User: Here are a nanobody and its target, an archaeal RelE/ParE family toxin from a type II toxin-antitoxin system.

Target: MIYTLIFRENWDRYFSKMDRMTQERIWKKIMQLKNEGSYRGLRYGVNLCVVEVGQHRICFSVDEKQKTKKIYFIGDHKEYEKWYMSF

Starting nanobody: QVQLVESGGGLVQAGDSLRLSCAASGRTSGVVLVAWFRQAPGKEREFVAAIQKYPGTTYYADSVRGRFTISKDNAKNTVNLRMNSLKSEDTAIYYCAAANEFNEDEISDPDFYEYWGQGTQVTVSS

A model of the two together, with the target as the first chain:
Amino acid sequence: MIYTLIFRENWDRYFSKMDRMTQERIWKKIMQLKNEGSYRGLRYGVNLCVVEVGQHRICFSVDEKQKTKKIYFIGDHKEYEKWYMSF
Amino acid sequence: QVQLVESGGGLVQAGDSLRLSCAASGRTSGVVLVAWFRQAPGKEREFVAAIQKYPGTTYYADSVRGRFTISKDNAKNTVNLRMNSLKSEDTAIYYCAAANEFNEDEISDPDFYEYWGQGTQVTVSS
């Protein structure tokens, strides 16, 4: 089953500044999210999943009824900590 | 939320070139796909070309492949369509469209696109 990827406001805040090779590597991983998968939760009580590409993290939600995955954030561990602290 | 404004249309002769621009403003960070569609009088809106914001992959209708080139400037939030070797059958209103979603099977479907410009007329005379 293929999922539709939806890109949320400000999802690319840090991603847009990455070099092209890094963007291409991460984008390939994002495209893999269209497929079924099992993912680590961000933490207890937060309805978001995370996958890693090297030192970068992609945070997204899954809606199984609509078959969508919404991309909220992509960044390295420093950027992730800033984003995470803003909850 | 997203406003799209096309420019660059006009009257040209067959064989000429023309460059269309689509400027996006508003909440553009979620826009990951931009396309050009065109509509001739009495016909349905047809897909022309599209570009992904990342990594910049381009898509073309068969009728324009090799003659038209779509490109982007992410810093300026603009998408351009360079049209070479224009023919009378290219005469149409050209529309810019944008989506916050990506699915390569839906690129040519106008209903996939949430945001639309008002269009710019291109007229190719013999």

How does this design sit?

Reply: Every structure and binding outcome here is a prediction, with no measured affinity behind it. Numbering runs sequentially along each chain, without an antibody scheme.

CDR3 lies along a target strand, where N100 and F102 form backbone hydrogen bonds with target F7 and L5. F102 also rests against target M31, and E104 makes a salt bridge with target K34. In CDR2, Y54 lies against the helices carrying target W11, F15 and W27, while K53 pairs with target D12. In CDR1, V32 covers target F7 and W11, and S29 hydrogen-bonds to the target's E9 to W11 stretch.

User: The first step is Q52→H + E104→W. Q52 in CDR2 grazes target W27, and E104 pairs with target K34. Would this hurt binding?

Reply: Yes, it's predicted to hurt, and no reliable pose emerges. Tryptophan cannot keep a salt bridge, which may matter, but either replacement could be responsible. The starting design remains the current lead.

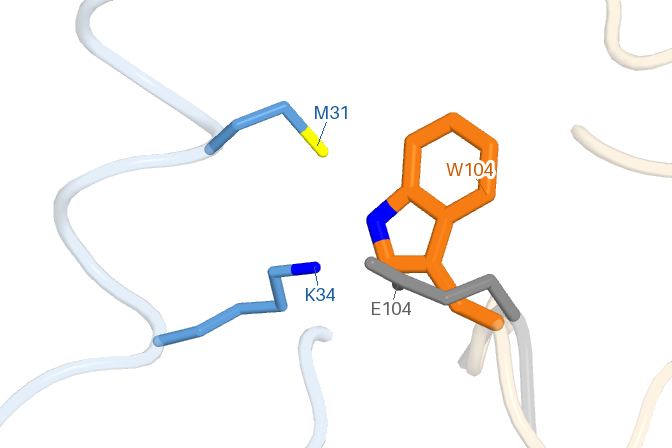
E104→W overlaid on the earlier pose near target M31 and K34, with the old side chain gray, the new one orange and target residues blue. Each close-up shows one of several predicted models, with close polar atoms joined by dashes; some don't hold up in repeat predictions, and the text doesn't count them.

User: In G30→V + Y54→M, G30 of CDR1 brushes target F7, R8 and W11. Y54 touches target W11, D12, F15, S16, Q23 and W27, hydrogen-bonding to D12. Does this variant hold on more tightly?

Reply: Seemingly not; its predicted grip loosens and its placement is uncertain. Flexible methionine may be a poor substitute for a broad ring, though valine could also contribute.

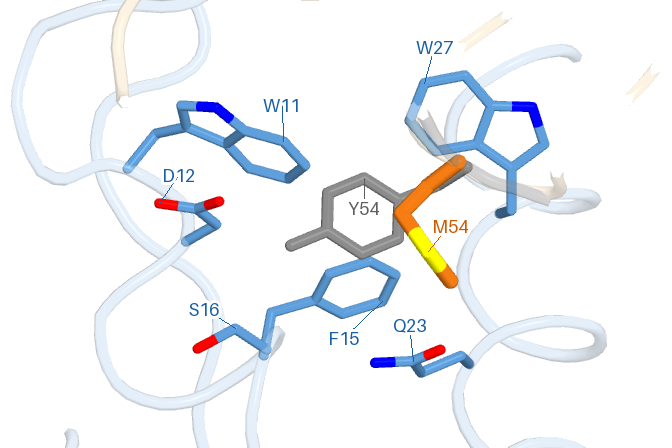
Y54→M overlaid on the earlier pose near target W11, D12, F15 and W27.

User: S29 hydrogen-bonds to target E9, N10 and W11, while N103 in CDR3 has no steady partner. Is binding better after S29→Y + N103→Y, or not?

Reply: It's predicted to be worse, with no trustworthy pose. Tyrosine may be too large for serine's close polar contacts, but the two replacements can't be separated.

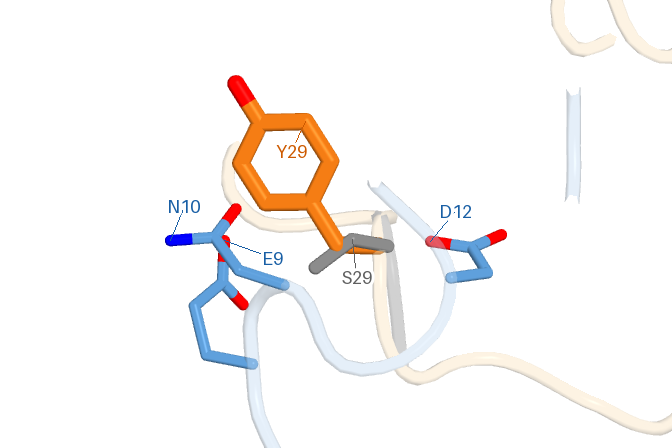
S29→Y overlaid on the earlier pose near target E9, N10 and D12.

User: Y54→G alone removes the ring lying against the target's helices. Where does that stand relative to the current lead?

Reply: Behind it in predicted binding, and the pose is again unresolved. Glycine offers neither a packing surface nor a hydroxyl, which probably explains the loss.

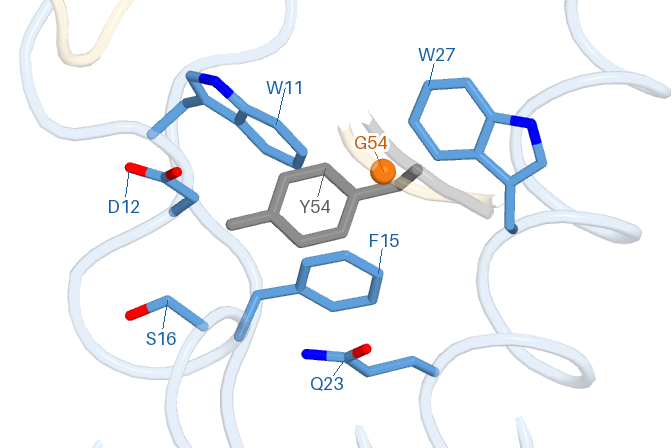
Y54→G overlaid on the earlier pose near target W11, D12, F15 and W27.

User: Next is G30→A + E101→S. G30 skims target F7, R8 and W11, and E101 in CDR3 lies against target T4 and I6. Stronger or weaker?

Reply: Much stronger, by prediction, so this becomes the current lead. A30 settles against target R8, and S101 keeps the contact with target I6. Alanine may steady CDR1, and serine may spare an uncharged patch a nearby charge, but neither earns the credit alone.

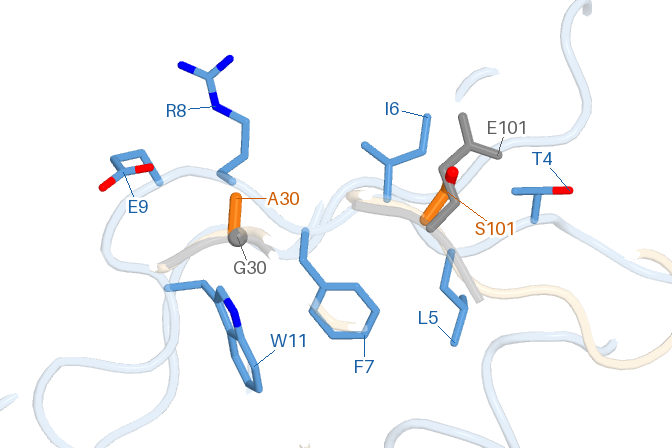
G30→A + E101→S beside the target's T4 to E9 stretch and W11.

User: T28 in CDR1 just reaches target E9, and S101 rests on target I6. Would T28→R + S101→N be a gain or a loss?

Reply: A large predicted loss. R28 finds no lasting partner, and N101 only grazes target T4 and L5. F102's backbone bond to target L5 and E104's salt bridge with target K34 both disappear, suggesting that CDR3 sits less well.

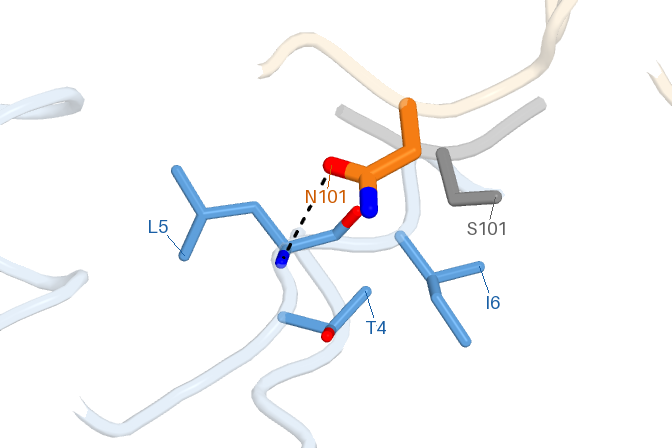
S101→N beside target T4, L5 and I6.

User: E106 in CDR3 makes no steady contact with the target. Would E106→L hurt binding?

Reply: No, it should help, actually, and it joins the current lead. L106 only brushes target T4, while Y54 loses contact with target D12 and S16. These contacts don't explain the gain; removing a charge from an acidic CDR3 might contribute.

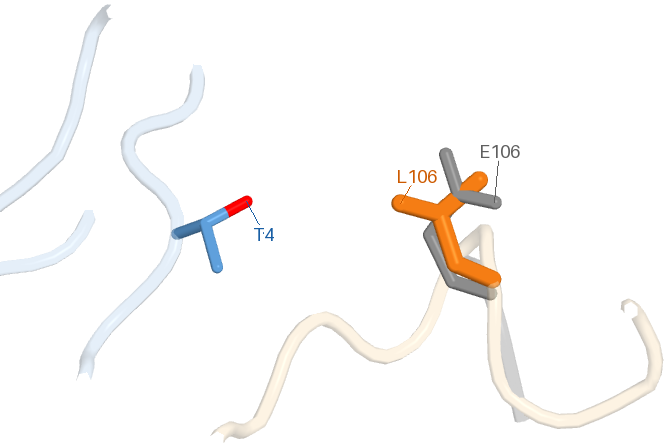
E106→L near target T4.

User: A30→G + S101→E restores the original residues. A30 now lightly touches target F7, R8, E9 and W11, and S101 target T4, L5 and I6. Does this variant grip more tightly?

Reply: Seemingly not; the modelled grip loosens greatly. G30 makes only glancing contacts and E101 leans on target T4. Y54 regains target D12 and S16, but hydrogen bonds go from Y54 to target W27, F102 to target L5, and N103 to target T4. The alanine and serine pair seems to seat the loops better.

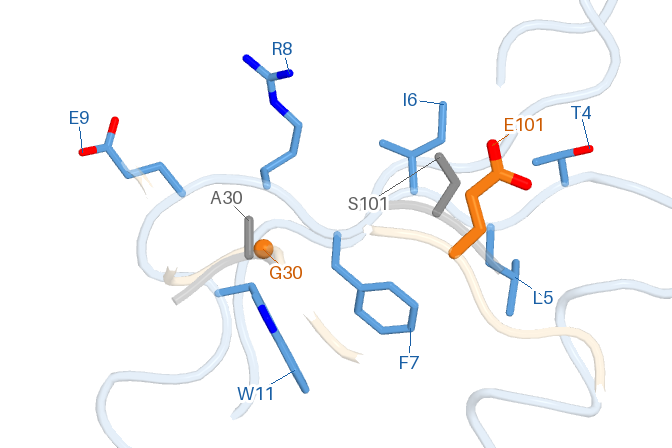
A30→G + S101→E beside the target's T4 to E9 stretch and W11.

User: R27 in CDR1 forms a salt bridge with target E9, and S101 skims the target strand. Is binding better after R27→K + S101→R, or not?

Reply: Not better; it's predicted to be about unchanged, so the current lead stays. K27 touches target E9 without the salt bridge, and R101 lies against target T4 and I6. Position 101 evidently has room for a long side chain, though the two effects might cancel.

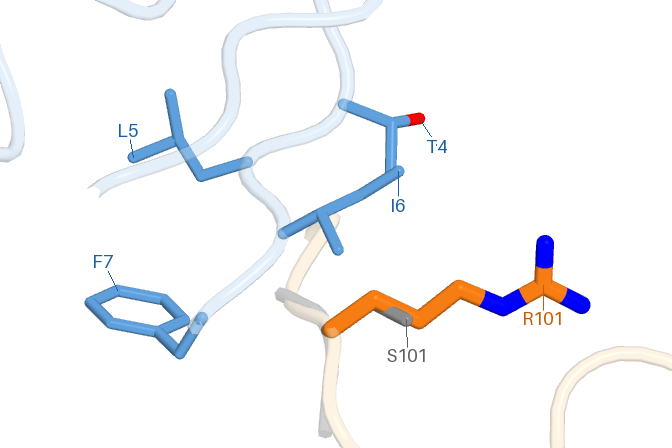
S101→R beside target T4, L5, I6 and F7.

User: A30→H + S101→L enlarges two residues in light contact with the target's T4 to W11 stretch. Where does it stand against the current lead?

Reply: Far behind in predicted binding. H30 meets target E9 and L101 meets target I6, but F112 in CDR3 comes away from target T4. Histidine may crowd CDR1, or branched leucine may fit the strand poorly.

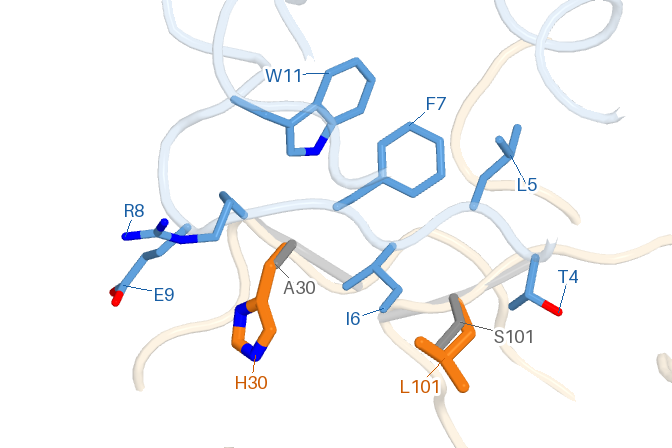
A30→H + S101→L beside the target's T4 to E9 stretch and W11.

User: P55 in CDR2 rests against target W27. Is binding stronger or weaker with P55→D?

Reply: Stronger in the prediction, and D55 is carried forward. It stays against target W27 and adds a hydrogen bond. CDR1 rearranges too: S29 trades its bonds to target N10 and W11 for one to D12, A30's backbone bonds to target W11 and D12, and R27 no longer lies against target E9. The benefit could come from the new bonds or from releasing proline's constraint on the loop.

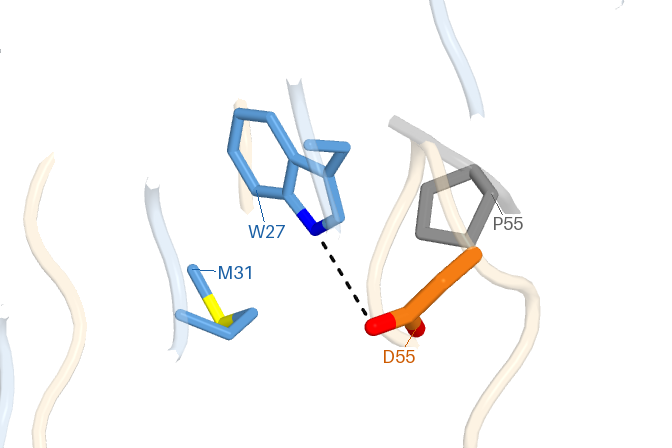
P55→D beside target W27 and M31.

User: V34 in CDR1 has no steady target contact, and S101 grazes target L5, I6 and F7. Would V34→T + S101→A be a gain or a loss?

Reply: A predicted gain, and both enter the current lead. T34 still has no partner and A101 makes the same light contacts, while Q52 loses its packing against target W27, and F102 against target K34. The contacts leave this improvement unexplained.

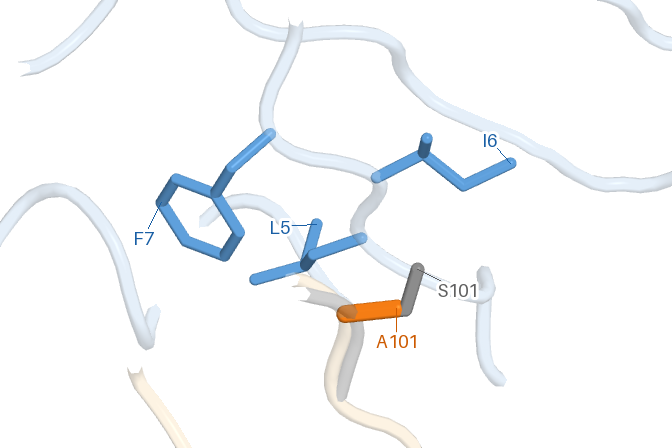
S101→A beside target L5, I6 and F7.

User: F102 bonds through its backbone to target L5 and rests on target M31, while N103 hydrogen-bonds to target T4. Would F102→W + N103→K hurt?

Reply: Yes, it's predicted to hurt badly. W102 keeps the backbone bond but loses target M31. K103 touches target T4 without hydrogen-bonding, and F112 leaves that residue. Tryptophan may be too bulky, or lysine a poor stand-in for the short amide.

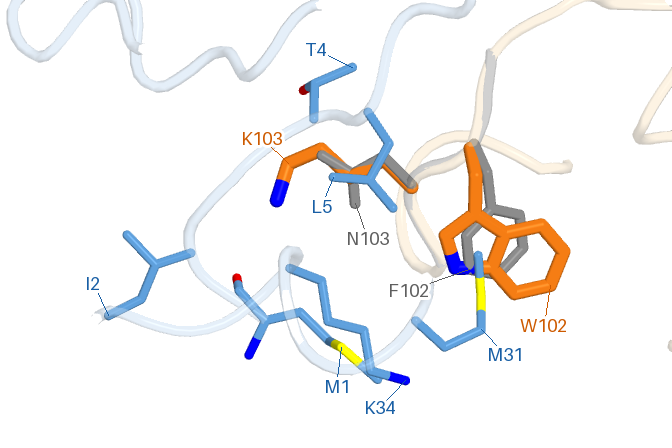
F102→W + N103→K near target T4, L5, M31 and K34.

User: Y54 now lies against target W11, F15 and W27. Does the Y54→F variant hold on more tightly?

Reply: Seemingly not; its computed grip is far looser. F54 touches the same residues, though A30's backbone bond to target W11 goes. The hydroxyl appears to matter, but it has no evident bonding partner in the current lead, so the contacts don't account for so large a drop.

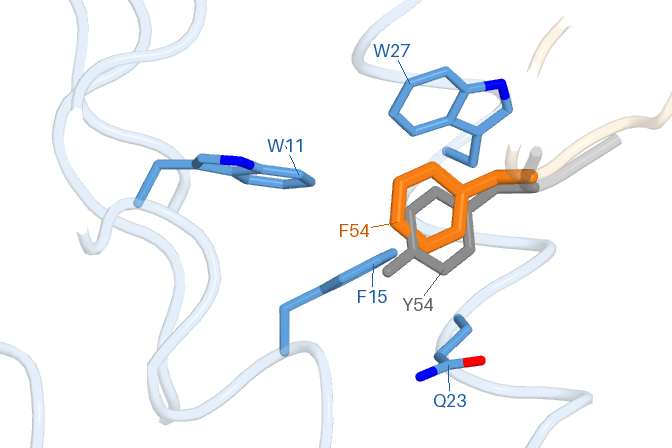
Y54→F among target W11, F15, Q23 and W27.

User: D55 touches and hydrogen-bonds to target W27. Is binding better after D55→G, or not?

Reply: Not better; it's expected to be about the same, and D55 stays. G55 only brushes target W27, but Q52 moves against that ring. CDR1 gives up bonds from R27 and S29 to target D12 and from A30 to target W11, while S29 regains target N10 and W11. Since glycine does as well, the earlier gain may owe more to removing proline than to aspartate's bond.

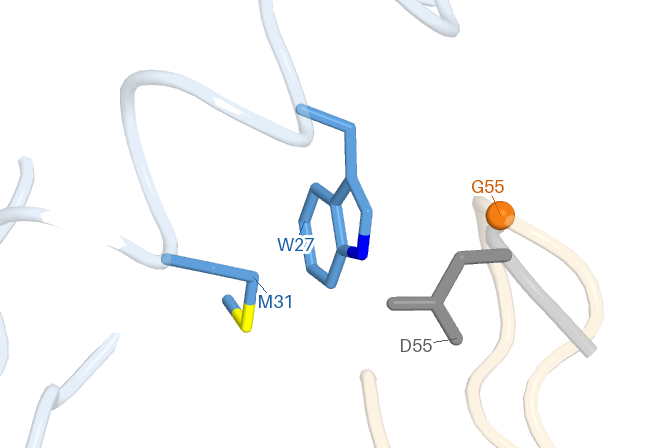
D55→G beside target W27 and M31.

User: Y54→G returns on this newer design, where the ring contacts target W11, F15 and W27. Where does it stand against the current lead?

Reply: Far behind, as predicted binding goes. G54 just grazes target W27, and CDR1 shifts away from target D12. A similar shift came at no cost in the previous step, so the missing tyrosine side chain is the likelier cause.

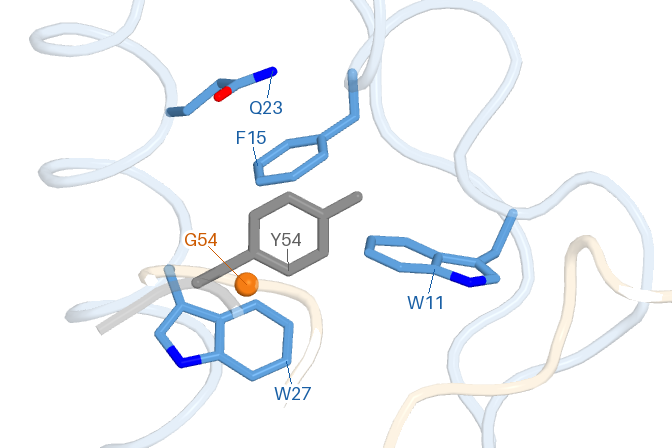
Y54→G among target W11, F15, Q23 and W27.

User: F102 has its backbone bond to target L5 and its ring against target M31. Stronger or weaker with F102→L?

Reply: Neither; the two are predicted to be about equal, and F102 stays. L102 keeps the backbone bond and nestles against target F7, W27 and M31, although D55's bond to target W27 and F112's contact with target T4 are lost. This hydrophobic spot apparently doesn't require an aromatic ring.

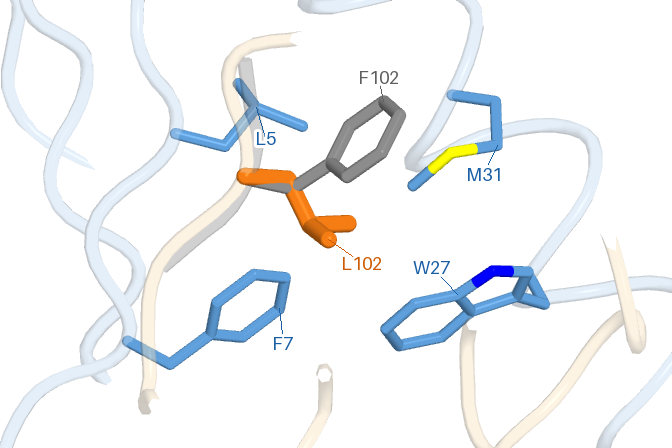
F102→L among target L5, F7, W27 and M31.

User: A30's backbone bonds to target W11 and D12, and Q52 hydrogen-bonds to target W27. Would A30→G + Q52→R be a gain or a loss?

Reply: A predicted loss. G30 merely skims target F7 and W11, and R52 lies against target W27 and M31 without the hydrogen bond. R27 switches its salt bridge from target D12 to E9. Glycine may loosen CDR1, or arginine's charge may suit that hydrophobic surface poorly.

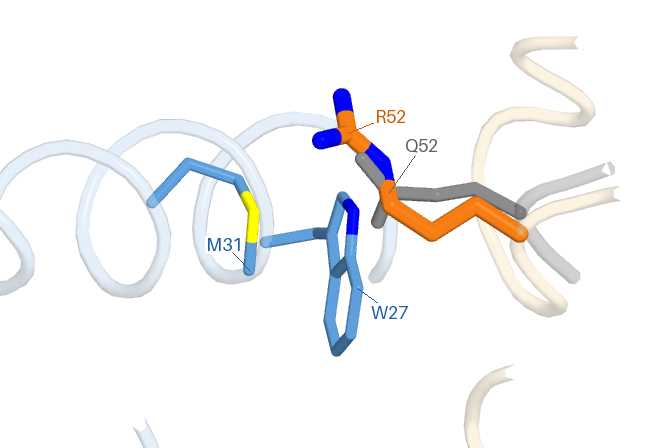
Q52→R beside target W27 and M31.

User: Would Y54→R, replacing the ring against target W11, F15 and W27, hurt binding?

Reply: Yes, the predicted damage is large. R54 keeps target F15 and W27 and hydrogen-bonds to target Q23, but loses target W11, and A30's backbone bonds disappear. A long charged chain seemingly can't reproduce tyrosine's fit among these aromatic rings.

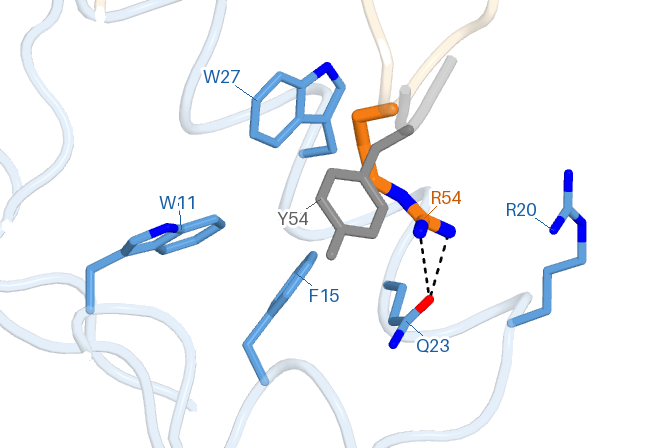
Y54→R among target W11, F15, R20, Q23 and W27.

User: Which design is best overall, and what does this target want?

Reply: The best carries G30→A + V34→T + P55→D + E101→A + E106→L. It is predicted to bind far better than the starting design, with a confidently modelled interface.

Final nanobody: QVQLVESGGGLVQAGDSLRLSCAASGRTSAVVLTAWFRQAPGKEREFVAAIQKYDGTTYYADSVRGRFTISKDNAKNTVNLRMNSLKSEDTAIYYCAAANAFNEDLISDPDFYEYWGQGTQVTVSS

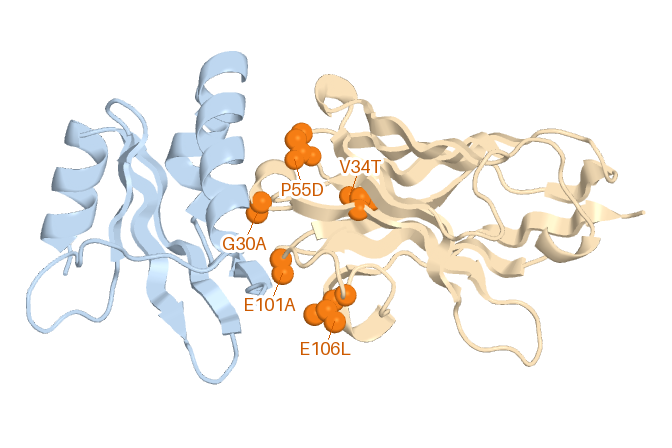
The final complex, with the target pale blue, the binder pale orange and side chains that differ from the start as orange spheres.

The predictions favor a CDR3 that pairs with the target strand, through the backbones of N100 and F102 to target F7 and L5. Position 102 suits phenylalanine or leucine against target M31. N103 and F112 hold target T4, and E104 supplies a negative charge for target K34.

On the helices, they most clearly favor tyrosine at 54 against target W11, F15 and W27; phenylalanine, arginine and glycine each fall well short. V32 adds hydrophobic cover, Q52 a hydrogen bond to target W27, and R27, S29 and A30 polar contacts around target D12.

The better-predicted designs have alanine at 30, alanine or serine at 101, aspartate or glycine rather than proline at 55, and leucine rather than glutamate at 106. Position 101 only ever changes alongside another and seems to tolerate arginine, so its preference is less certain. The predictions argue against replacing Y54 or loosening the strand pairing and, on the weaker evidence of paired replacements, against bulky residues at 29 or 30 and tryptophan at 102 or 104.